A nanobody against cytochrome b-c1 complex subunit 7

Our target is cytochrome b-c1 complex subunit 7 from Multicrustacea: MNSSLKLVTSSAFKQSVRGFKVPDSVRRWAFGVSGFNQYGLYRNDLMQETPEVVEALRRLPMPLQDERTFRIQRAMQLSLQKSILPKSEWVSFEENEEKGHYLDALLAEVKKEMEEKNSWAKKI

We start from this nanobody: QVQLVESGGGLVQAGGSLRLSCAASGFTFSEYIMAWYRQAPGKQRELVAAINSDGNTHYADFVKGRFTISRGNAKNTVYLQMNSLSVEDTAVYYCATIRFYSYYDYDQYWGQGTQVTVSS

The two are predicted to dock like this:
């Protein structure tokens, strides 16, 4: 429910960040039941294309953009065929943690820039 | 504002059963993972069970089939049915909610806890 234009980190986000760290067992379970890894997708391949995500994707180095495009096209073909990859080709939890958050740093940078613009607008 | 309110705790004899409830408000319940944690005095808080929006469940090893997590999305409530309780299950039980965001962080919110005491 945080798609409101109050994208500033609400007190709710600060409270949740100060809470107990989510255990690895829950993270691994959540990953395993999500199903996206069976299509060869990374976590960041699934992000909704908000304006911030679109700009972050534009900044992504071309080789990573090409790899992302391939993964998505493969997943679409598999979905149309109503099939999944052979298990040996599934994205592992470790691979997703290493490579699957490839957009996070760019997205954080873009969101910081947009927050600064909003701060200037409010001062007027 | 997110609120999680646990209920159903109390005193029970070993071998007995309790059903915990957690009423949730202030967020879109159906989009979150719900979990139960517990904390005995002097010990770290530990996972008991989790359930995702699709009804997939995960249990800590110590549960050994004795507990069942479920959710009633129409009532914005998560449940923990606890059977075959032993003294080792004595703890404060906390309801928690987790949502992973593309913001590379997650939200995690906690209830205030409900006491479960198992007497021998």
């Amino acid at each position: 429910m945080n798609s409101s234009l109050k994208l500033v980190t609400s007190s709710a986000f600060k409270q949740s960040v100060r809470g107990f760290k989510v255990p690895d067992s829950v993270r691994r379970w959540a990953f395993g039941v999500s199903g996206f890894n069976q299509y060869g997708l990374y976590r960041n391949d699934l992000m909704q294309e908000t304006p911030e995500v679109v700009e972050a994707l534009r900044r992504l180095p071309m080789p990573l953009q090409d790899e992302r495009t391939f993964r998505i096209q493969r997943a679409m073909q598999l979905s149309l065929q109503k099939s999944i990859l052979p298990k040996s080709e599934w994205v592992s939890f470790e691979e997703n943690e290493e490579k699957g958050h490839y957009l996070d740093a760019l997205l954080a940078e873009v969101k910081k820039e947009m927050e600064e613009k909003n701060s200037w607008a409010k001062k007027i | 504002q997110v609120q999680l309110v646990e209920s159903g705790g109390g005193l029970v004899q070993a071998g007995g059963s309790l059903r915990l409830s957690c009423a949730a408000s202030g967020f879109t319940f159906s989009e979150y993972i719900m979990a139960w944690y517990r904390q005995a005095p002097g010990k770290q808080r530990e996972l008991v069970a989790a359930i995702n929006s699709d009804g997939n469940t995960h249990y800590a090893d110590f549960v050994k089939g004795r507990f069942t997590i479920s959710r009633g999305n129409a009532k914005n409530t998560v449940y923990l049915q606890m059977n075959s309780l032993s003294v080792e299950d004595t703890a404060v039980y906390y309801c928690a909610t987790i949502r992973f965001y593309s913001y590379y962080d997650y939200d995690q919110y906690w209830g205030q806890g409900t006491q479960v005491t198992v007497s021998s």

Every structure and every effect on binding that I describe is a computed prediction, not a measurement.

Our first mutant has arginine in place of Asn56 in CDR2 and valine in place of Tyr109 in CDR3. Applied to the parent, here the starting nanobody, the pair is predicted to be binding-neutral. Arginine rests against the target's Val33 as asparagine does, and neither residue at 109 holds a steady contact. The nanobody moves and trades contacts elsewhere, to no apparent advantage. We keep the parent.

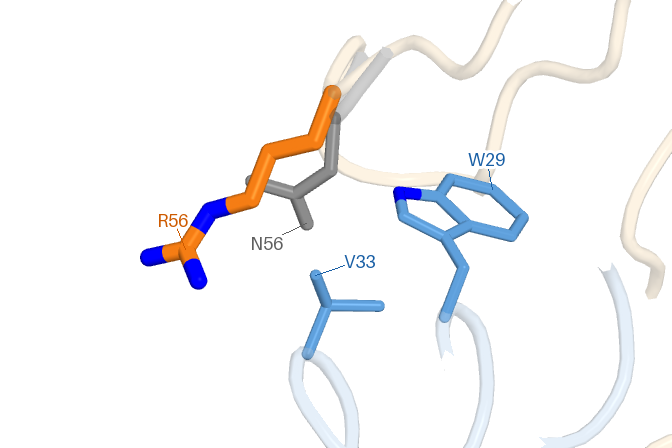
Arginine (orange) in place of Asn56 (gray), with the target's Trp29 and Val33 (blue). Here and below, any dashes link polar atoms that lie close in one sampled model; some don't hold up in repeat predictions, and the text doesn't count them.

Next come valine in place of His58, aspartate in place of Tyr103, glutamine in place of Asp107 and threonine in place of Gln108. Relative to the parent, this set is expected to be highly detrimental to binding. In the parent, CDR2's His58 lies against the target's Trp29, and CDR3's Gln108 hydrogen-bonds to the target backbone at Phe20. Disturbing those contacts may matter, but the mutant cannot be placed reliably, so the cause stays open.

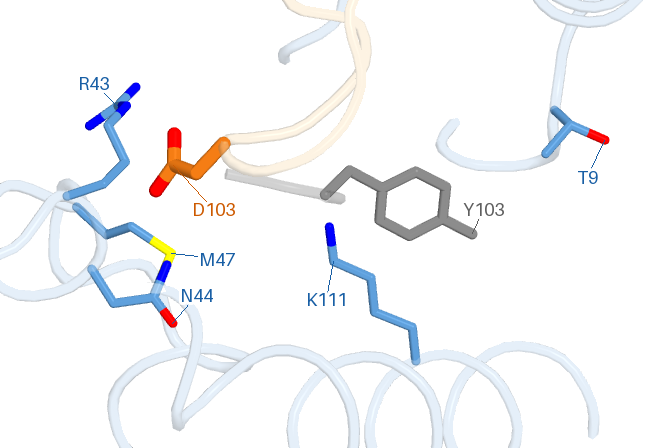
Aspartate in place of Tyr103, overlaid on the parent's pose, with target Thr9, Arg43, Asn44, Met47 and Lys111.

Now take serine in place of Glu31 in CDR1 and phenylalanine in place of Tyr101 in CDR3. Their computed effect on binding is favorable. Position 31 has no steady partner either way, but Phe101 meets the target's Arg43, where tyrosine has no lasting contact. As the nanobody resettles, its Phe100 gains the target's Ala30 and Phe31. A less polar ring may suit this surface, though we cannot separate the edits. This mutant becomes the parent.

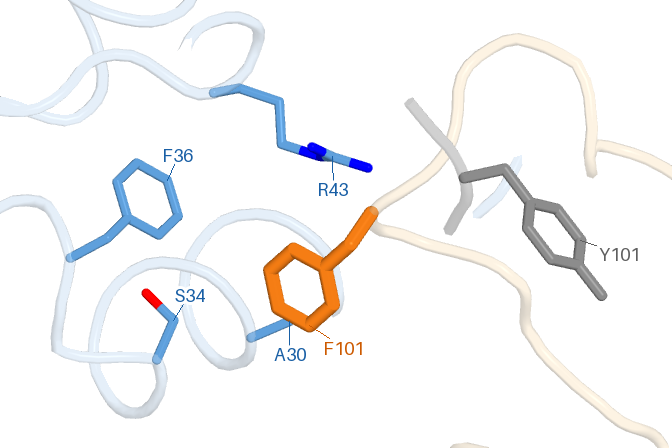
Phenylalanine in place of Tyr101, old binder overlaid on the new pose, with target Ala30, Ser34, Phe36 and Arg43.

Within CDR3, we try histidine in place of Ile98, glutamate in place of Phe100, histidine in place of Tyr104 and valine in place of Gln108. It seems from the prediction that these edits, placed in the parent, are favorable to binding. His98 retains contact with target Val22, while His104 only grazes the target. Glu100 gives up target Ala30 and Phe31, and Val108 exchanges a steady contact with Val22 for light ones along that target loop. The binder repositions, but the contacts do not explain the gain. We carry all four edits forward.

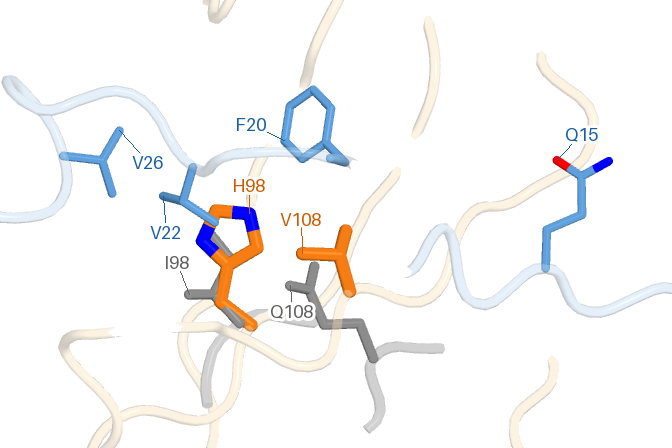
Valine in place of Gln108 and histidine in place of Ile98, with target Gln15, Phe20, Val22 and Val26.

Consider tyrosines in place of Ile33 and Ala50, serine in place of His104 and glutamate in place of Tyr106. Applied to the parent, they are predicted to disfavor binding strongly. The parent's Ile33, in CDR1, and Ala50, in CDR2, both sit against Trp29 on a target helix. Large rings could crowd that tryptophan, although we have no trustworthy structure of the mutant complex to check.

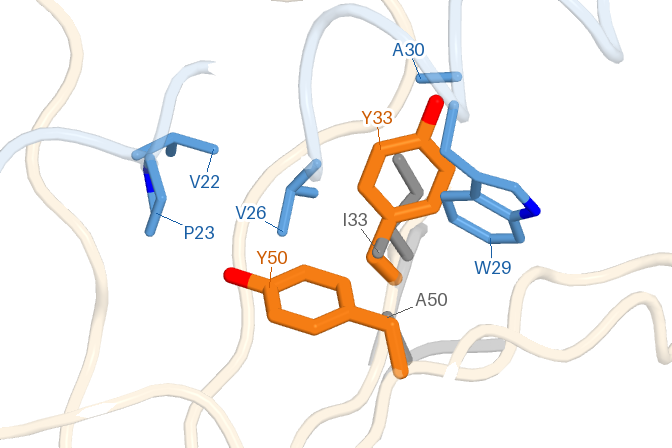
Tyrosines in place of Ile33 and Ala50, with target Val22, Pro23, Val26, Trp29 and Ala30.

The same parent now receives phenylalanine in place of His98, glycine in place of Tyr103, tyrosine in place of His104 and glutamate in place of Val108. By prediction, these are likely very detrimental to binding. Again the placement is uncertain. In the parent, the backbone of Tyr103 hydrogen-bonds to target Arg27, and Val108 brushes a target loop that includes Val17, Phe20 and Val22. Glycine might loosen CDR3, and a charge might sit poorly among those nonpolar residues.

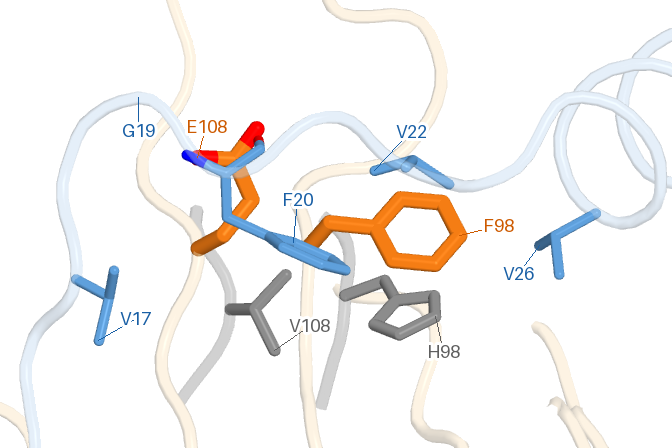
Glutamate in place of Val108 and phenylalanine in place of His98, with target Val17, Gly19, Phe20, Val22 and Val26.

What about methionine in place of Ala50 and aspartate in place of Tyr109? Their modelled effect on binding is strongly unfavorable. Methionine keeps target Trp29 and adds Val26, but the nanobody moves, parting its Tyr37 from target Pro23 and its His58 from Val26. Aspartate also loses the contact that Tyr109 now makes with target Lys14, despite the complementary charge. Either edit could be responsible.

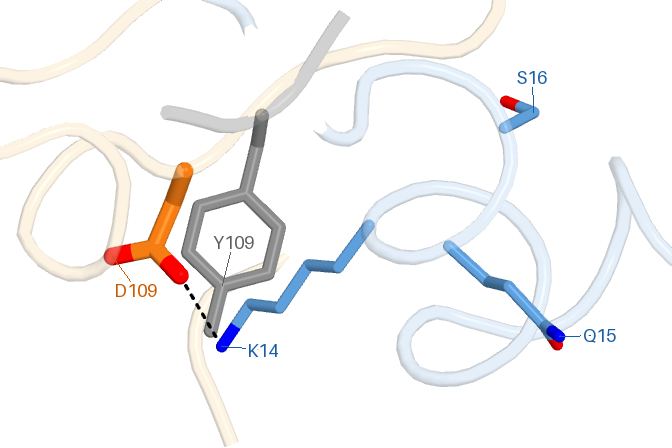
Aspartate in place of Tyr109, with target Lys14, Gln15 and Ser16.

Here is a single edit, phenylalanine in place of Ala50. Placed in the parent, it seems very unfavorable to predicted binding. Alanine's methyl group lies against the target's Trp29, whereas with phenylalanine no dependable arrangement emerges. I infer that the tryptophan needs the room a small side chain leaves.

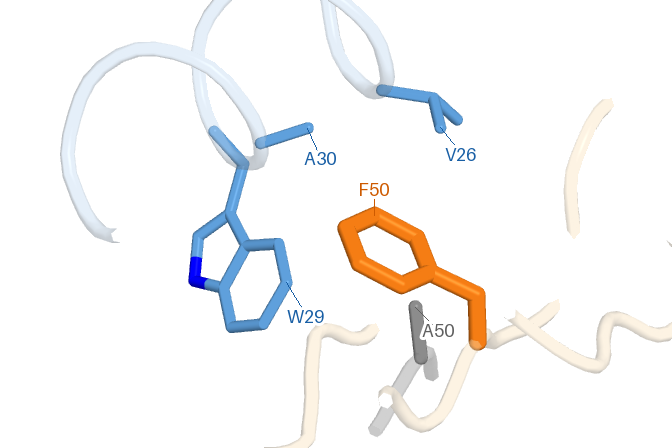
Phenylalanine in place of Ala50, with target Val26, Trp29 and Ala30.

We turn to aspartate in place of Ser31, phenylalanine in place of His98, glycine in place of Tyr103 and tyrosine in place of His104. Applied to the parent, they disfavor binding in the prediction. Asp31 forms a salt bridge with target Arg43, and Phe98 reaches target Val26 as well as Val22. However, the binder shifts, and positions 103 and 104 both lose touch with target Arg27. The new contacts apparently fail to compensate.

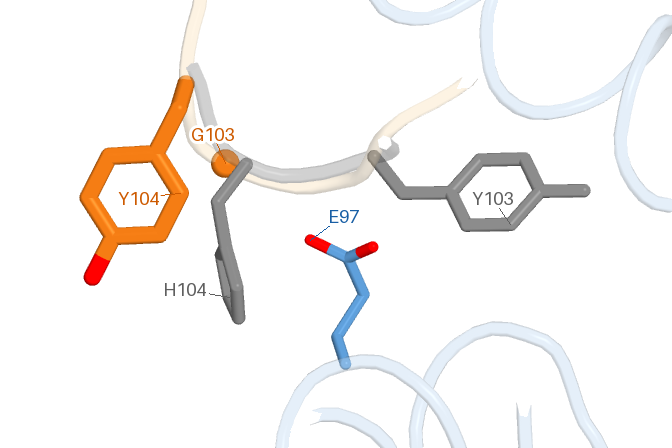
Glycine in place of Tyr103 and tyrosine in place of His104, old binder overlaid on the new pose, with target Glu97.

Suppose we put tryptophans in place of Ala50, Ile51 and His58, and arginine in place of His104. Relative to the parent, this is expected to be detrimental to binding. Trp50 still touches target Trp29 and hydrogen-bonds to Ser25, but Trp58 keeps only Ser25, losing Val26 and Trp29. Trp51 and Arg104 make little or no contact. The displaced nanobody also loses the hydrogen bond from its Thr57 backbone to Trp29, which suggests that a bulkier CDR2 fits this helix less well.

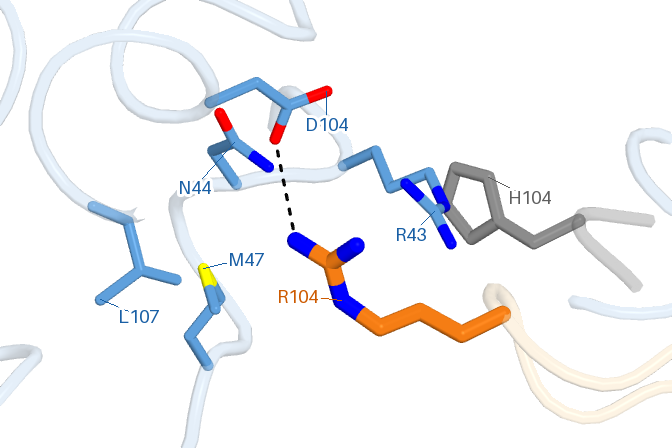
Arginine in place of His104, old binder overlaid on the new pose, with target Arg43, Asn44, Met47, Asp104 and Leu107.

Now we try tryptophan in place of Val108 alone. The computed effect on binding is unfavorable. Valine lightly touches the target's Gln15, Ser16, Val17, Phe20 and Val22, while tryptophan settles against Val22. A compact side chain may fit beside this loop better than a broad ring.

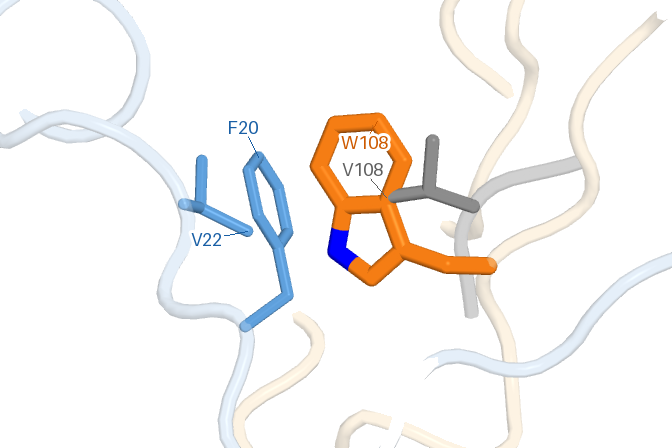
Tryptophan in place of Val108, with target Phe20 and Val22.

Our next mutant has leucines in place of His58 and His98, glycine in place of Tyr103 and proline in place of Tyr106. In the parent, these seem unfavorable to modelled binding. Pro106 gains the target's Val22, but Leu98 only skims it, Leu58 lets go of target Ser25, and Gly103 lacks the backbone hydrogen bond to target Arg27. Those losses plausibly outweigh the gain.

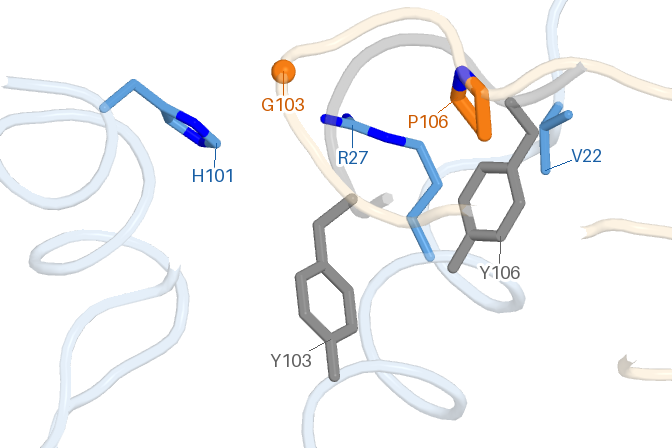
Glycine in place of Tyr103 and proline in place of Tyr106, old binder overlaid on the new pose, with target Val22, Arg27 and His101.

Take just phenylalanine in place of His98 and glycine in place of Tyr103. Applied to the parent, the pair is predicted to disfavor binding. Phe98 again adds target Val26, and the hydrogen bond to target Arg27 again disappears. A side chain can influence a backbone bond by shaping its loop, so glycine's flexibility is a reasonable suspect, but neither edit is tested alone.

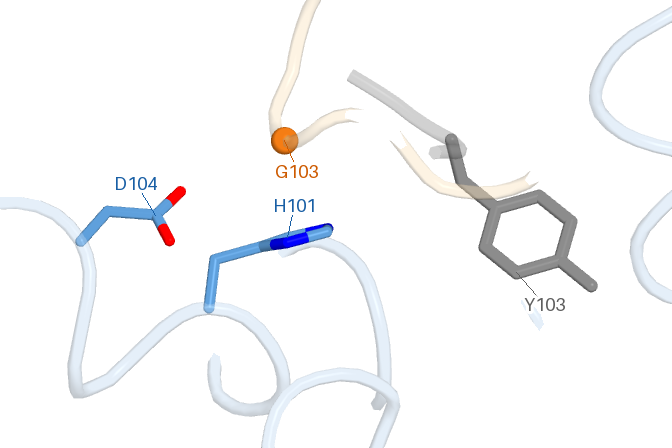
Glycine in place of Tyr103, old binder overlaid on the new pose, with target His101 and Asp104.

Then comes leucine in place of Phe101. Relative to the parent, it is likely neutral for predicted binding. The ring's contact with target Arg43 goes, and leucine finds no steady replacement, so that contact appears dispensable here. We stay with phenylalanine.

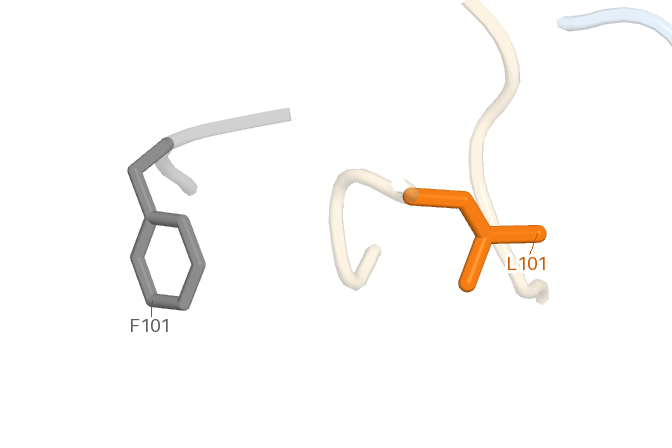
Leucine in place of Phe101, old binder overlaid on the new pose, with no target residue near enough to draw.

Let us try leucine in place of Ile33 and aspartate in place of Tyr103. Their predicted effect on binding is unfavorable. Leucine preserves the contact with target Trp29. Aspartate trades the backbone hydrogen bond to target Arg27 for a bond to target His101, and lands beside target Glu97. Repulsion between the two acids may add to the cost of leaving Arg27.

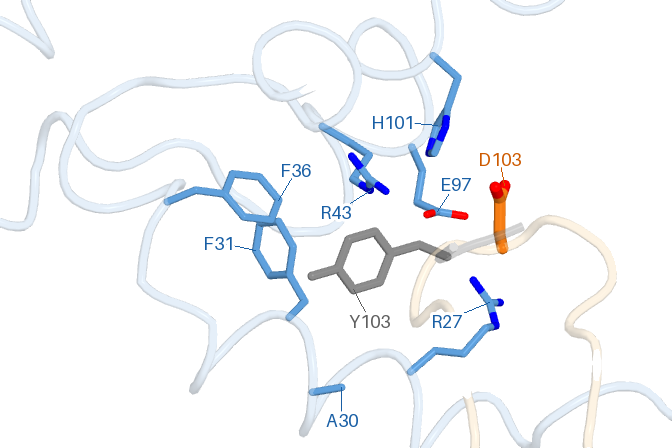
Aspartate in place of Tyr103, with target Arg27, Ala30, Phe31, Phe36, Arg43, Glu97 and His101.

Another mutant carries tyrosine in place of His104 and alanine in place of Val108. It seems from the modelling that these are unfavorable to binding in the parent. Position 104 swaps a faint contact with target Arg27 for one with target Lys111, while alanine settles on target Phe20 as the binder moves. These contacts offer no clear explanation.

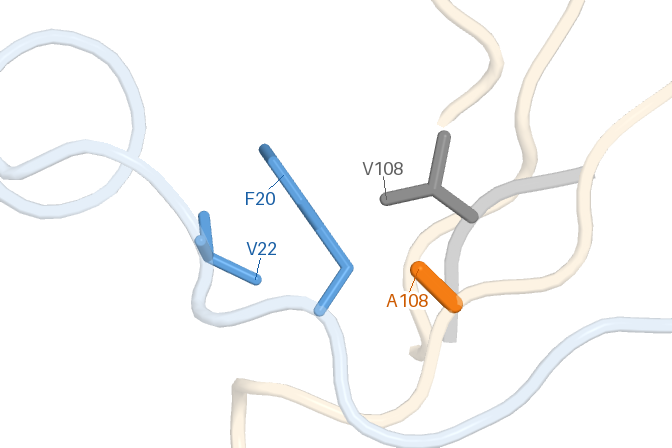
Alanine in place of Val108, with target Phe20 and Val22.

Now consider glutamine in place of Tyr106. Applied to the parent, this edit is predicted to favor binding. Tyrosine has no steady partner in this parent, and glutamine merely grazes target Ser16. But the nanobody adjusts its seating, and its His58 gains a hydrogen bond to target Ser25, so the benefit may be indirect. We keep this edit.

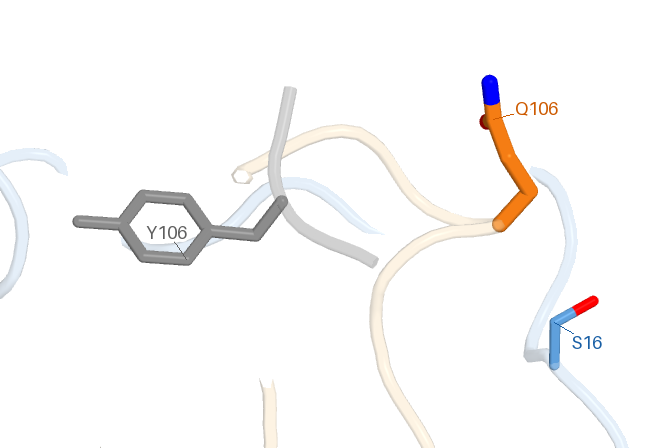
Glutamine in place of Tyr106, old binder overlaid on the new pose, with target Ser16.

That mutant is our best overall, with a confidently modelled interface and far better predicted binding than the start. It carries Ser31, His98, Glu100, Phe101, His104, Gln106 and Val108, and its sequence is: QVQLVESGGGLVQAGGSLRLSCAASGFTFSSYIMAWYRQAPGKQRELVAAINSDGNTHYADFVKGRFTISRGNAKNTVYLQMNSLSVEDTAVYYCATHREFSYHDQDVYWGQGTQVTVSS

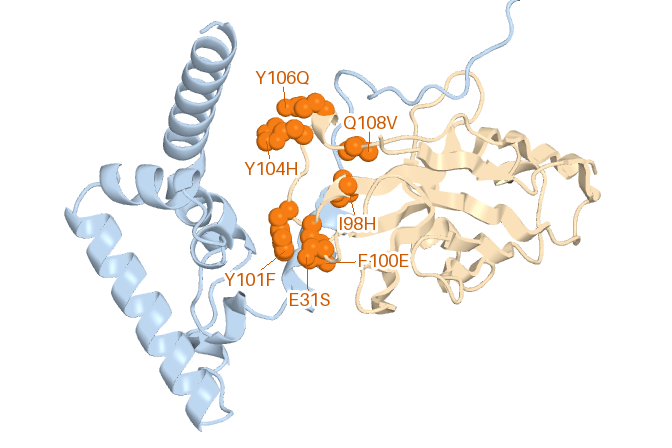
The final complex, target pale blue and binder pale orange, with side chains that differ from the start as orange spheres.

So what does this target want? The predictions favor a close fit around its helical Trp29, supplied by the binder's Ile33, Ala50, Asn52, His58 and the backbone of Thr57. They favor keeping position 50 small, since every mutant with a larger residue there fares worse, and histidine at 58 offers both a ring for packing and a hydrogen bond to target Ser25. Hydrophobic framework side chains extend the interface: Tyr37 meets target Phe20 and Pro23, Leu47 meets Val26, and Trp110 meets Val17 and Phe20.

In CDR3, the predictions favor a compact valine over tryptophan at 108 and a polar glutamine over tyrosine at 106. On the weaker evidence of combined edits, they also favor histidine at 98 against target Val22, tyrosine at 103 against target Val22 and Arg27, and tyrosine at 109 beside target Lys14. Position 101 accepts phenylalanine or leucine. They argue against bulk facing Trp29, against glycine or aspartate at 103, and against adding a contact at the expense of those already in place.